# Fitting a minibinder to a DUF4142 domain-containing protein

A helical surface that mixes greasy, polar and charged side chains poses a problem of chemical exchange. Covering its nonpolar groups is favorable, but each polar group that loses its water needs a new partner. Here the surface belongs to a DUF4142 domain-containing protein from Asticcacaulis, and the prospective partner is a 64-residue minibinder.

Target sequence: MFMSPHNLTALLSNALPFPAAHKFNRSLTGAQFAARASMLNGCAIKLHRLAIERSSRAEVRDYARQMAEAHIWTAEALLTSVQSTHLHVELYQQPDDRHHRRLEALNLVALPDFDYDYIDAQNRLYMELIVLSEQYIETGADKALAFFATNTLSYLSHHLQQFAPLAGADCQ

Starting binder: MKIELDEKDIEALKDLFPYWLRFKLESNGIGDITREEIKELAEELKDTSEFEDFVQSILERAER

The two are predicted to dock like this:
Amino acid sequence: MFMSPHNLTALLSNALPFPAAHKFNRSLTGAQFAARASMLNGCAIKLHRLAIERSSRAEVRDYARQMAEAHIWTAEALLTSVQSTHLHVELYQQPDDRHHRRLEALNLVALPDFDYDYIDAQNRLYMELIVLSEQYIETGADKALAFFATNTLSYLSHHLQQFAPLAGADCQ
Amino acid sequence: MKIELDEKDIEALKDLFPYWLRFKLESNGIGDITREEIKELAEELKDTSEFEDFVQSILERAER
């Protein structure tokens, strides 16, 4: 995990709304949250499928298979949550250009470095989802989406804490 | 922050419960359970303290 104590610890605590977080011009509507969460979740599915195909370590492939399934389930939970709020939003899972390029770059990584770069890519993506989820929990009006975001935040935070063993002794 | 749960909120939580339950089982080393098995288990547990524990865990994080 990228253990930036000032960033991640504050997000994981989530009990202390920072004064500036609620008033930025970039606060989220439910539609904005759902659309971006759907896209990032789709990136996660593609990311984990890459590891199923590319990793030479069975434990990494097993992890990736488990995570790909979890994100497929997350896509269904998001859809259900959106339907319960009656928001009109299309949920696309295709990566935007930036994330597509990240996936392409990962696919080109030489095999000895693949597992480390895969977990690094996962952590970057999970940080985006965590920040997005925390922002919606603090500012969002739809309780069903806030429940979804809270559960997602907990799930992703858990897996960030388990990163080092799968990366093969982190930084070695 | 004080969160009051109406019927719509409870239905949303019931819809989310199978996802949380899968996470709980996964965290305890049970990762090879099927989607159908999770949904069946969620139905069995929705009127039990397991569902109340789930709701409490969500409220504890959302209220902060």
């Amino acid at each position: 995990m990228f253990m930036s104590p000032h960033n991640l610890t504050a997000l994981l605590s989530n009990a202390l709304p920072f004064p500036a977080a609620h008033k930025f011009n970039r606060s989220l509507t439910g539609a904005q949250f759902a659309a971006r969460a759907s896209m990032l979740n789709g990136c996660a599915i593609k990311l984990h499928r890459l590891a199923i195909e590319r990793s030479s370590r069975a434990e990494v492939r097993d992890y990736a298979r488990q995570m790909a399934e979890a994100h497929i389930w997350t896509a269904e939970a998001l859809l259900t949550s959106v339907q319960s709020t009656h928001l009109h939003v299309e949920l696309y899972q295709q990566p935007d250009d930036r994330h597509h390029r990240r996936l392409e770059a990962l696919n080109l990584v030489a095999l000895p470095d693949f597992d480390y770069d895969y977990i690094d890519a996962q952590n970057r993506l999970y940080m985006e989802l965590i920040v997005l989820s925390e922002q919606y929990i603090e500012t969002g009006a739809d309780k069903a989406l806030a429940f979804f975001a809270t559960n997602t935040l907990s799930y992703l935070s858990h897996h960030l804490q388990q990163f080092a063993p799968l990366a093969g002794a982190d930084c070695q | 922050m004080k969160i009051e749960l109406d019927e719509k909120d409870i239905e949303a939580l019931k819809d989310l419960f199978p996802y949380w339950l899968r996470f709980k089982l996964e965290s305890n080393g049970i990762g090879d359970i099927t989607r159908e098995e999770i949904k069946e288990l969620a139905e069995e547990l929705k009127d039990t303290s397991e569902f109340e524990d789930f709701v409490q865990s969500i409220l504890e994080r959302a209220e902060r």

All structures and binding outcomes here are computed, with no experiment behind them. Each variant is made from the incumbent, the best design so far. Residues belong to the binder unless identified as the target's.

## K8R+F23D+E26N+R64N

Does the K8R+F23D+E26N+R64N variant lose affinity for the target? Yes, predicted affinity falls. Three mutations lie in helix 1, one trading an aromatic ring for a carboxylate, and R64N removes a charged side chain from the tail. Neither design can be placed reliably on the target, so contacts cannot explain the loss. The starting design stays.

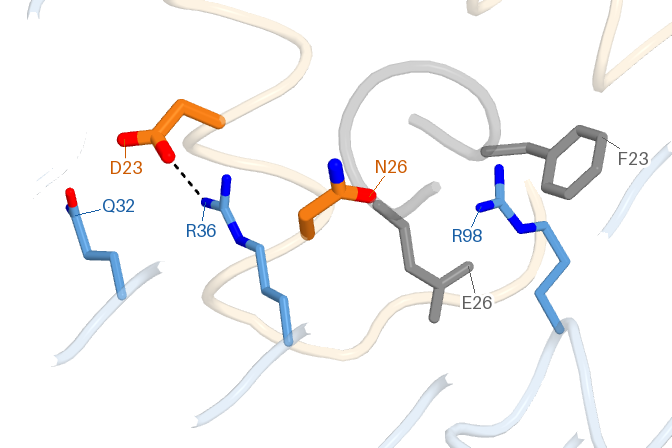
E26N and F23D near target Gln32, Arg36 and Arg98, with the old binder laid onto the new pose, old side chains gray, new ones orange and target residues blue. The close-ups each come from a single predicted structure, whose polar contacts are dashed; the text follows the consensus of the predictions, so the two can differ.

## W20Y+F23I+R61H+R64M

Does W20Y+F23I+R61H+R64M improve, impair or maintain binding? It is predicted to impair it. Two aromatic residues in helix 1 shrink, while helix 3 and the tail each lose an arginine. The binding geometry remains uncertain, leaving the cause open, and the mutations are dropped.

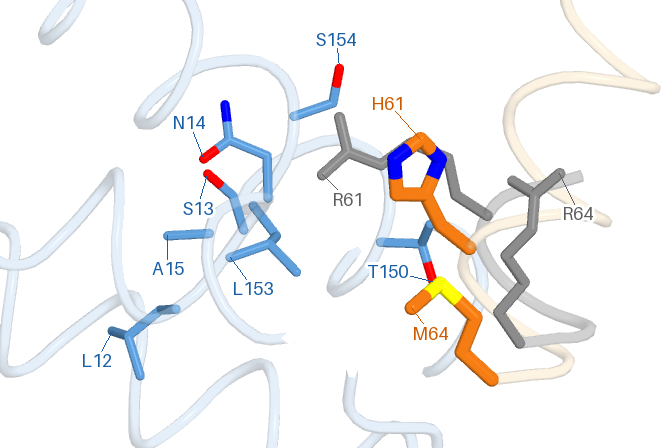
R61H and R64M near target Leu12, Thr150, Leu153 and Ser154.

## E4R+P18R

Does E4R+P18R affect how the binder holds the target? It seems to: modelled binding weakens. Arginines replace an acid in the opening loop and a proline in helix 1, making the binder more positive. Without a dependable complex, neither can be blamed, and neither is kept.

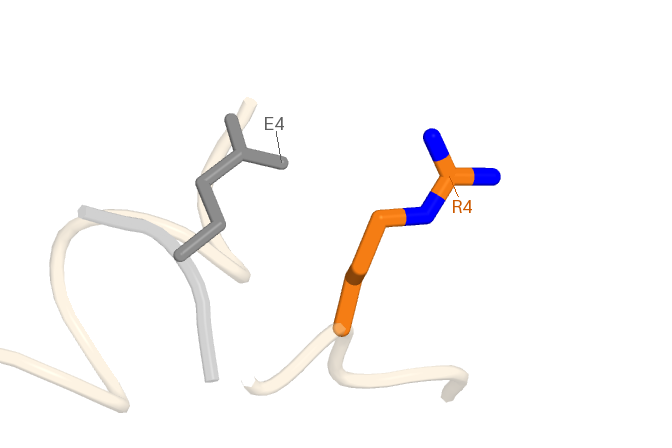
E4R, with the old binder laid onto the new pose and no target residue close enough to draw.

## L13E+I38V

Would L13E+I38V bind any differently from the incumbent? Yes, more weakly, by prediction. Helix 1 exchanges a hydrophobic side chain for an acid, and position 38 in helix 2 loses a carbon. Less nonpolar burial could be the cause, but no trustworthy contacts are available to check this. The incumbent stands.

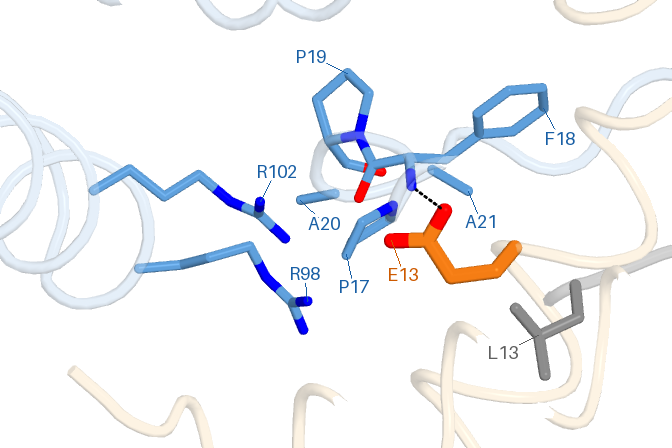
L13E near target Phe18, Arg98 and Arg102, with the old binder laid onto the new pose.

## Y19E+W20L+F23M+I58W

True or false: Y19E+W20L+F23M+I58W would outperform the incumbent? False, it is expected to underperform. Helix 1 gives up three aromatic side chains and helix 3 gains one. The binder still has no settled placement to explain the result, and the starting sequence remains.

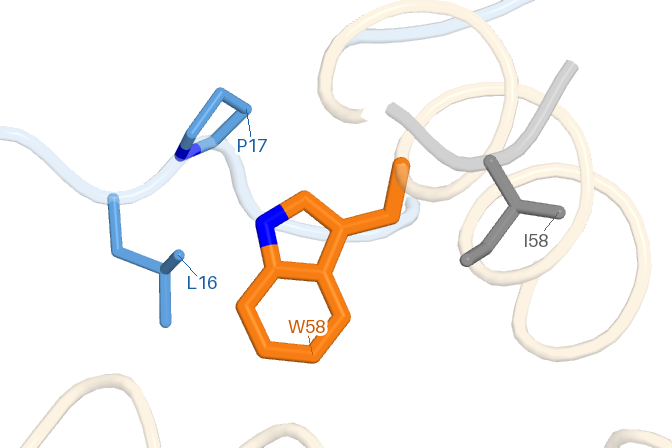
I58W near target Leu16 and Pro17, with the old binder laid onto the new pose.

## W20H+R22K+F54W+R61Y

Is binding better after W20H+R22K+F54W+R61Y, or not? Far better, the prediction says, and a well-defined complex emerges. In helix 1, Lys22 forms a salt bridge with target Glu69 and lies against target Trp73, while His20 only grazes target Asn151. In helix 3, Trp54 hydrogen-bonds to that asparagine, and Tyr61 nestles among target Phe18, Ile137, Thr150 and Leu153.

Tryptophan offers a ring NH that phenylalanine lacks, and tyrosine plausibly suits a largely nonpolar patch better than arginine. No mutation can claim the gain alone, and all four carry forward.

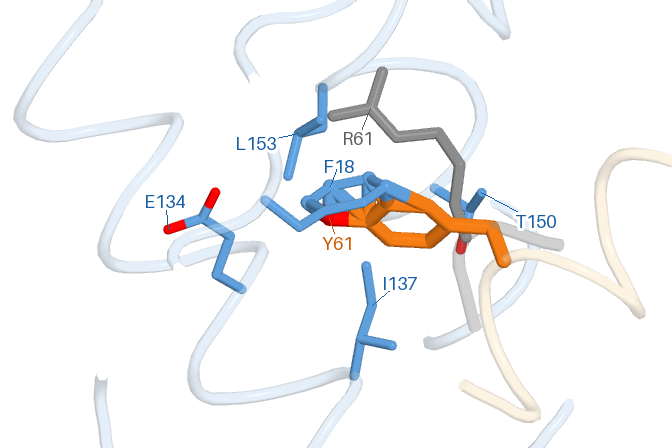
R61Y among target Phe18, Glu134, Ile137, Thr150 and Leu153, with the old binder laid onto the new pose.

## F23I+I38H

Does F23I+I38H cost affinity? Yes, the predicted loss is large. Phe23 touches target Ala70, Trp73 and Tyr155, whereas Ile23 meets target Tyr155 and His158. The binder shifts, and Glu26 loses its hydrogen bond to target Tyr155. His38 still meets target Trp73, but is more polar than isoleucine. Poorer coverage of that tryptophan may be responsible, and both mutations are discarded.

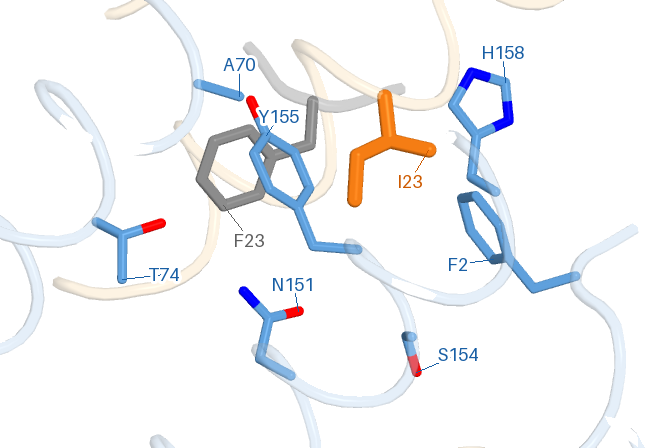
F23I near target Ala70, Thr74, Tyr155 and His158.

## H20N+G29A

Should H20N+G29A strengthen, weaken or preserve binding? It is expected to weaken it severely. The complex is no longer reliably defined, although His20 only brushes target Asn151 in the incumbent and loop residue Gly29 has no lasting partner. Those contacts do not explain the loss, though alanine might strain a turn that suits glycine. The incumbent stays.

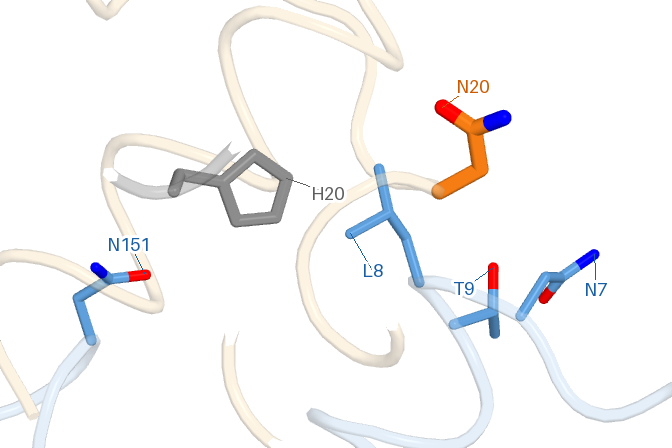
H20N near target Asn7, Leu8, Thr9 and Asn151, with the variant laid onto the earlier design's pose.

## E26Q+S27E

Does E26Q+S27E make a difference to binding? It seems to: predicted binding improves. Near the end of helix 1, Glu26 hydrogen-bonds to target Gln66 and Tyr155. Gln26 keeps both partners, bonding to the former's backbone, as an amide donor can. Glu27 rests against target His158, which the shorter serine scarcely reaches.

Elsewhere, target Glu134 gains contact with Tyr61 and a salt bridge with Arg64, while Phe23 leaves target Trp73. The benefit may therefore be spread across the interface. Both mutations are kept.

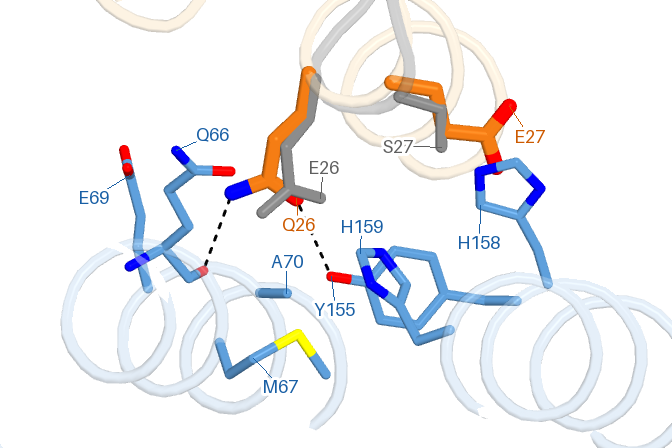
E26Q and S27E near target Gln66, Tyr155, His158 and His159.

## L16M+A62V

Would L16M+A62V change the binder's hold? Yes, it is modelled as weaker. Leu16 in helix 1 contacts target Phe147, Phe148 and Asn151, but methionine retains only target Phe148. Val62 in helix 3 reaches target Ala146, and new contacts form with target Leu11 and Ser13. However, Trp54 and Ile58 lose interactions with target Asn151, and Tyr19 loses its hydrogen bond to target Thr80. Branched leucine may fit the aromatic patch better. Neither mutation is adopted.

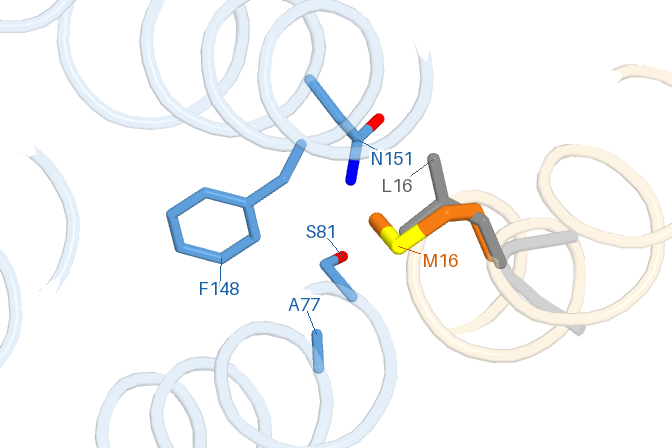
L16M near target Ala77, Ser81, Phe148 and Asn151, with the old binder laid onto the new pose.

## M1L+L16M+I38L+R64V

True or false: M1L+L16M+I38L+R64V would beat the incumbent? False, its predicted binding is far worse. Leu1 and Leu38 keep their predecessors' contacts, but Met16 again misses target Phe147, as Leu5 now does. Val64 cannot form the salt bridge to target Glu134, and hydrogen bonds from Tyr61 to that glutamate and from Tyr19 to target Thr80 disappear. Nonpolar and polar losses probably add up, and the variant is dropped.

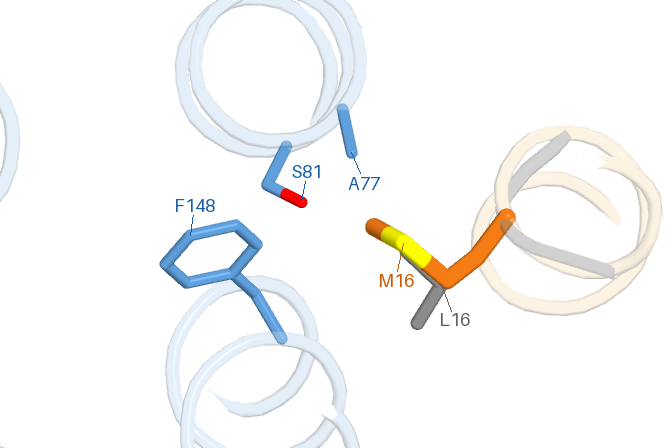
L16M near target Ala77, Ser81 and Phe148, with the old binder laid onto the new pose.

## Q26W+R35Y

Is binding better after Q26W+R35Y? No, it is computed to be much worse. Trp26 still engages target Gln66 and adds target Met67 and His159, but lacks glutamine's hydrogen bond to target Tyr155. In helix 2, Tyr35 stays against target Trp73 without arginine's salt bridge to target Glu76. Leu5 and Tyr19 also lose interactions. Added aromatic surface apparently fails to repay these losses, so the incumbent remains.

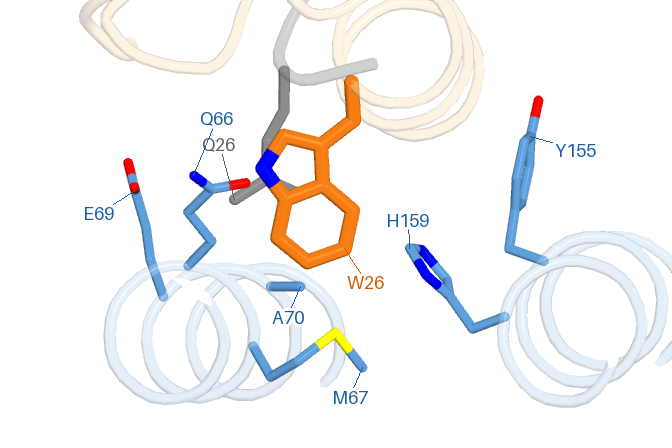
Q26W near target Gln66, Met67, Tyr155 and His159.

## F23W+A62L

Does the F23W+A62L variant lose affinity? No, it gains predicted affinity. Trp23 keeps phenylalanine's contacts with target Ala70 and Tyr155, extends to target Met67, His71, Leu156 and His159, and hydrogen-bonds to target Thr74. Leu62 covers target Ile137, Ala146 and Phe147, where alanine hardly reaches the surface.

The binder shifts, with Tyr19 moving its hydrogen bond from target Thr80 to target Thr152, and Gln26 releasing the backbone of target Gln66. Both larger side chains plausibly fill unused space, and they advance together.

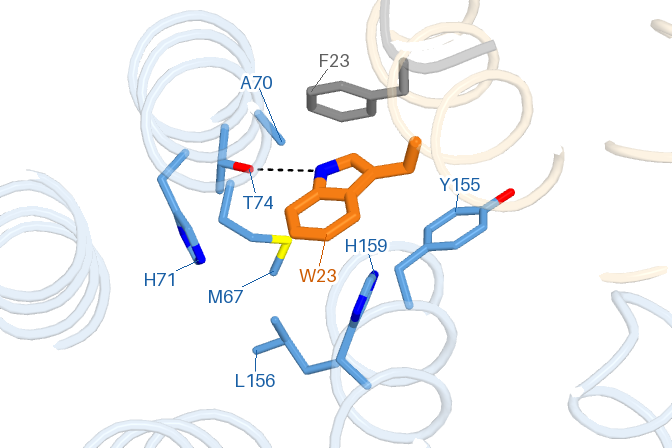
F23W among target Met67, Ala70, His71, Thr74, Tyr155, Leu156 and His159.

## Y19K+Y61K

Does Y19K+Y61K improve, impair or maintain binding? It is predicted to impair it greatly. Lys19 preserves the hydrogen bond to target Thr152 but loses tyrosine's contacts with target Trp73, Phe148 and Asn151. Lys61 keeps target Thr150 while losing target Leu153 and the bond to target Glu134, despite its complementary charge. Slender chains seem poor replacements for broad rings here, and both tyrosines stay.

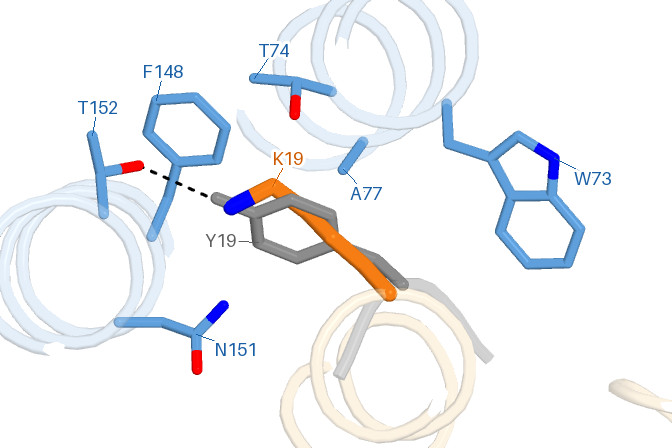
Y19K near target Trp73, Thr74, Ala77, Phe148 and Thr152.

## K8E+W23H

Does K8E+W23H affect binding? Apparently so: it weakens in the model. Glu8 in helix 1 gives up only glancing contacts with target Ser84 and His86. His23 retains just target Tyr155 from tryptophan's broad footprint, the binder moves, and Tyr19 loses target Thr74, Phe148 and Thr152. Histidine is probably too small for this space, although the charge reversal may contribute. Neither mutation is kept.

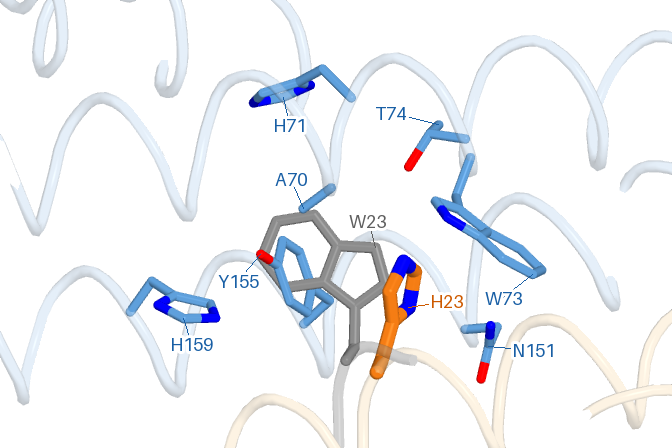
W23H near target Ala70, His71, Thr74, Tyr155 and His159.

## Y19R+R35L

Would Y19R+R35L bind differently from the incumbent? Yes, far more weakly, by prediction, and its placement becomes uncertain. The variant removes both the ring lying against target Trp73 and Phe148 and the charge paired with target Glu76. Either loss could matter, but there are no reliable new contacts to compare. The incumbent holds.

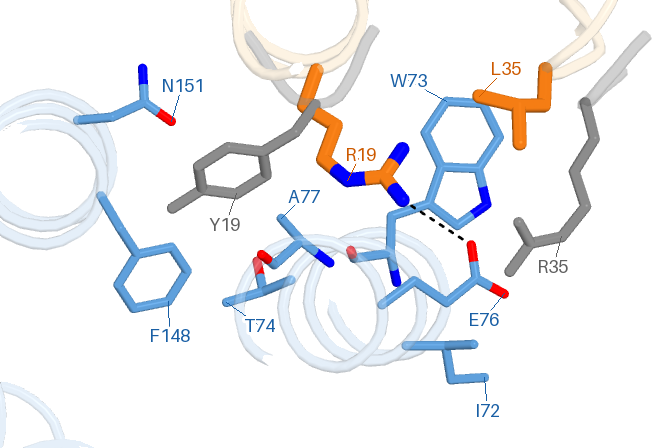
Y19R and R35L near target Trp73, Glu76, Ala77 and Phe148.

## D6S+L13I+Y19L+R35L

True or false: D6S+L13I+Y19L+R35L would outperform the incumbent? False, it is expected to fall far short. Loop residue Ser6 loses a faint contact with target Lys143, while Ile13 still meets target Phe147. Leu19 reaches only target Trp73 and Thr74 and has no hydroxyl for target Thr152. Leu35 keeps target Trp73 but forfeits the salt bridge.

Despite new contacts with target Leu12 and Lys143, others vanish, including Trp23's bond to target Thr74. Hydrophobicity alone seems insufficient at positions 19 and 35, and the variant is set aside.

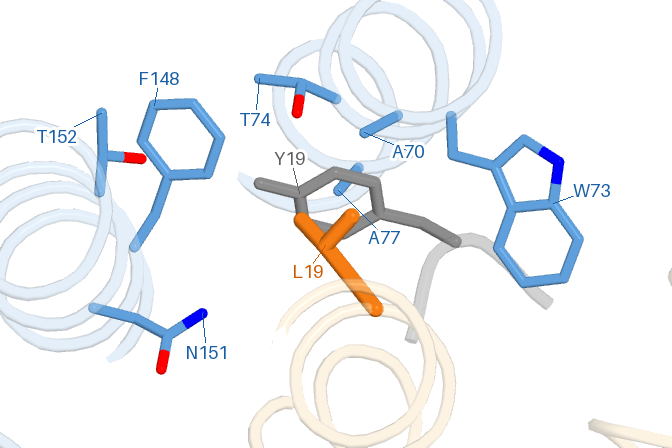
Y19L near target Trp73, Thr74, Phe148 and Thr152.

## D15N+K24Q

Is binding better after D15N+K24Q, or not? Better, according to the prediction. Both mutations replace charges in helix 1 with neutral amides. Asn15 touches target Thr80 as aspartate does, and Gln24 settles against target Tyr155, which lysine only skims. Neutral groups may be easier to shield from water here, though their separate effects are unknown. Both are kept.

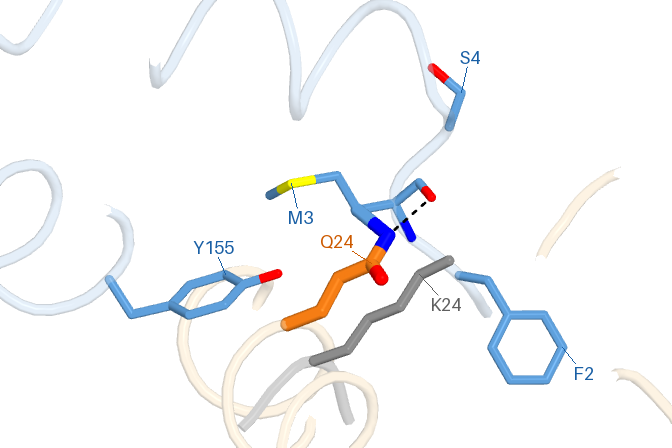
K24Q near target Phe2, Met3, Ser4 and Tyr155.

## What this target wants from a binder

The best design overall carries D15N+W20H+R22K+F23W+K24Q+E26Q+S27E+F54W+R61Y+A62L and is predicted to bind far better than the start, through a well-defined interface.

Final binder: MKIELDEKDIEALKNLFPYHLKWQLQENGIGDITREEIKELAEELKDTSEFEDWVQSILEYLER

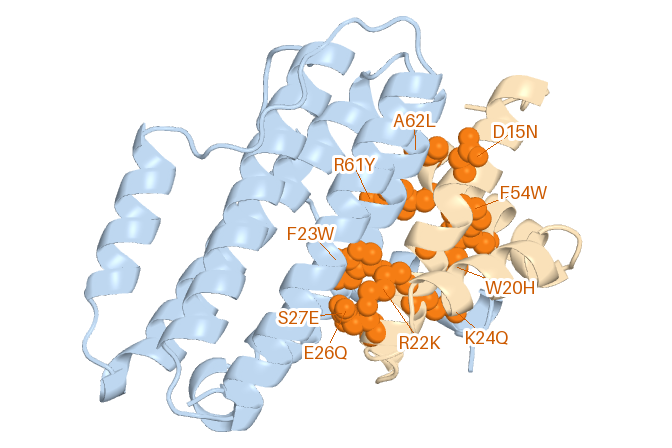
The whole final complex, with the target pale blue, the binder pale orange and side chains that differ from the start as orange spheres.

The predictions favor large aromatics that can also hydrogen-bond in helix 1. Tyr19 spans target Trp73 and Phe148 while bonding to target Thr152, and Trp23 spans target Met67 and Tyr155 while bonding to target Thr74. Hydrophobic Leu13, Leu16, Ile58 and Leu62 gather around target Phe147, and Lys22, Arg35 and Ile38 around target Trp73. In helix 3, Trp54 and Tyr61 combine ring contacts with hydrogen bonds to target Asn151 and Glu134, respectively.

Around these, the models favor matched charges: Arg35 with target Glu69 and Glu76, Arg64 with target Glu134, and Asp9 with target Lys143. Polar His20 and Gln24 meet target Tyr155, and Glu27 bonds to target His158.

The predictions disfavor variants that remove the ring at 19 or 61, shrink 23, put methionine at 16, neutralize 35 or 64, or combine H20N with G29A. Since every variant changes several residues, each single-position preference remains an inference.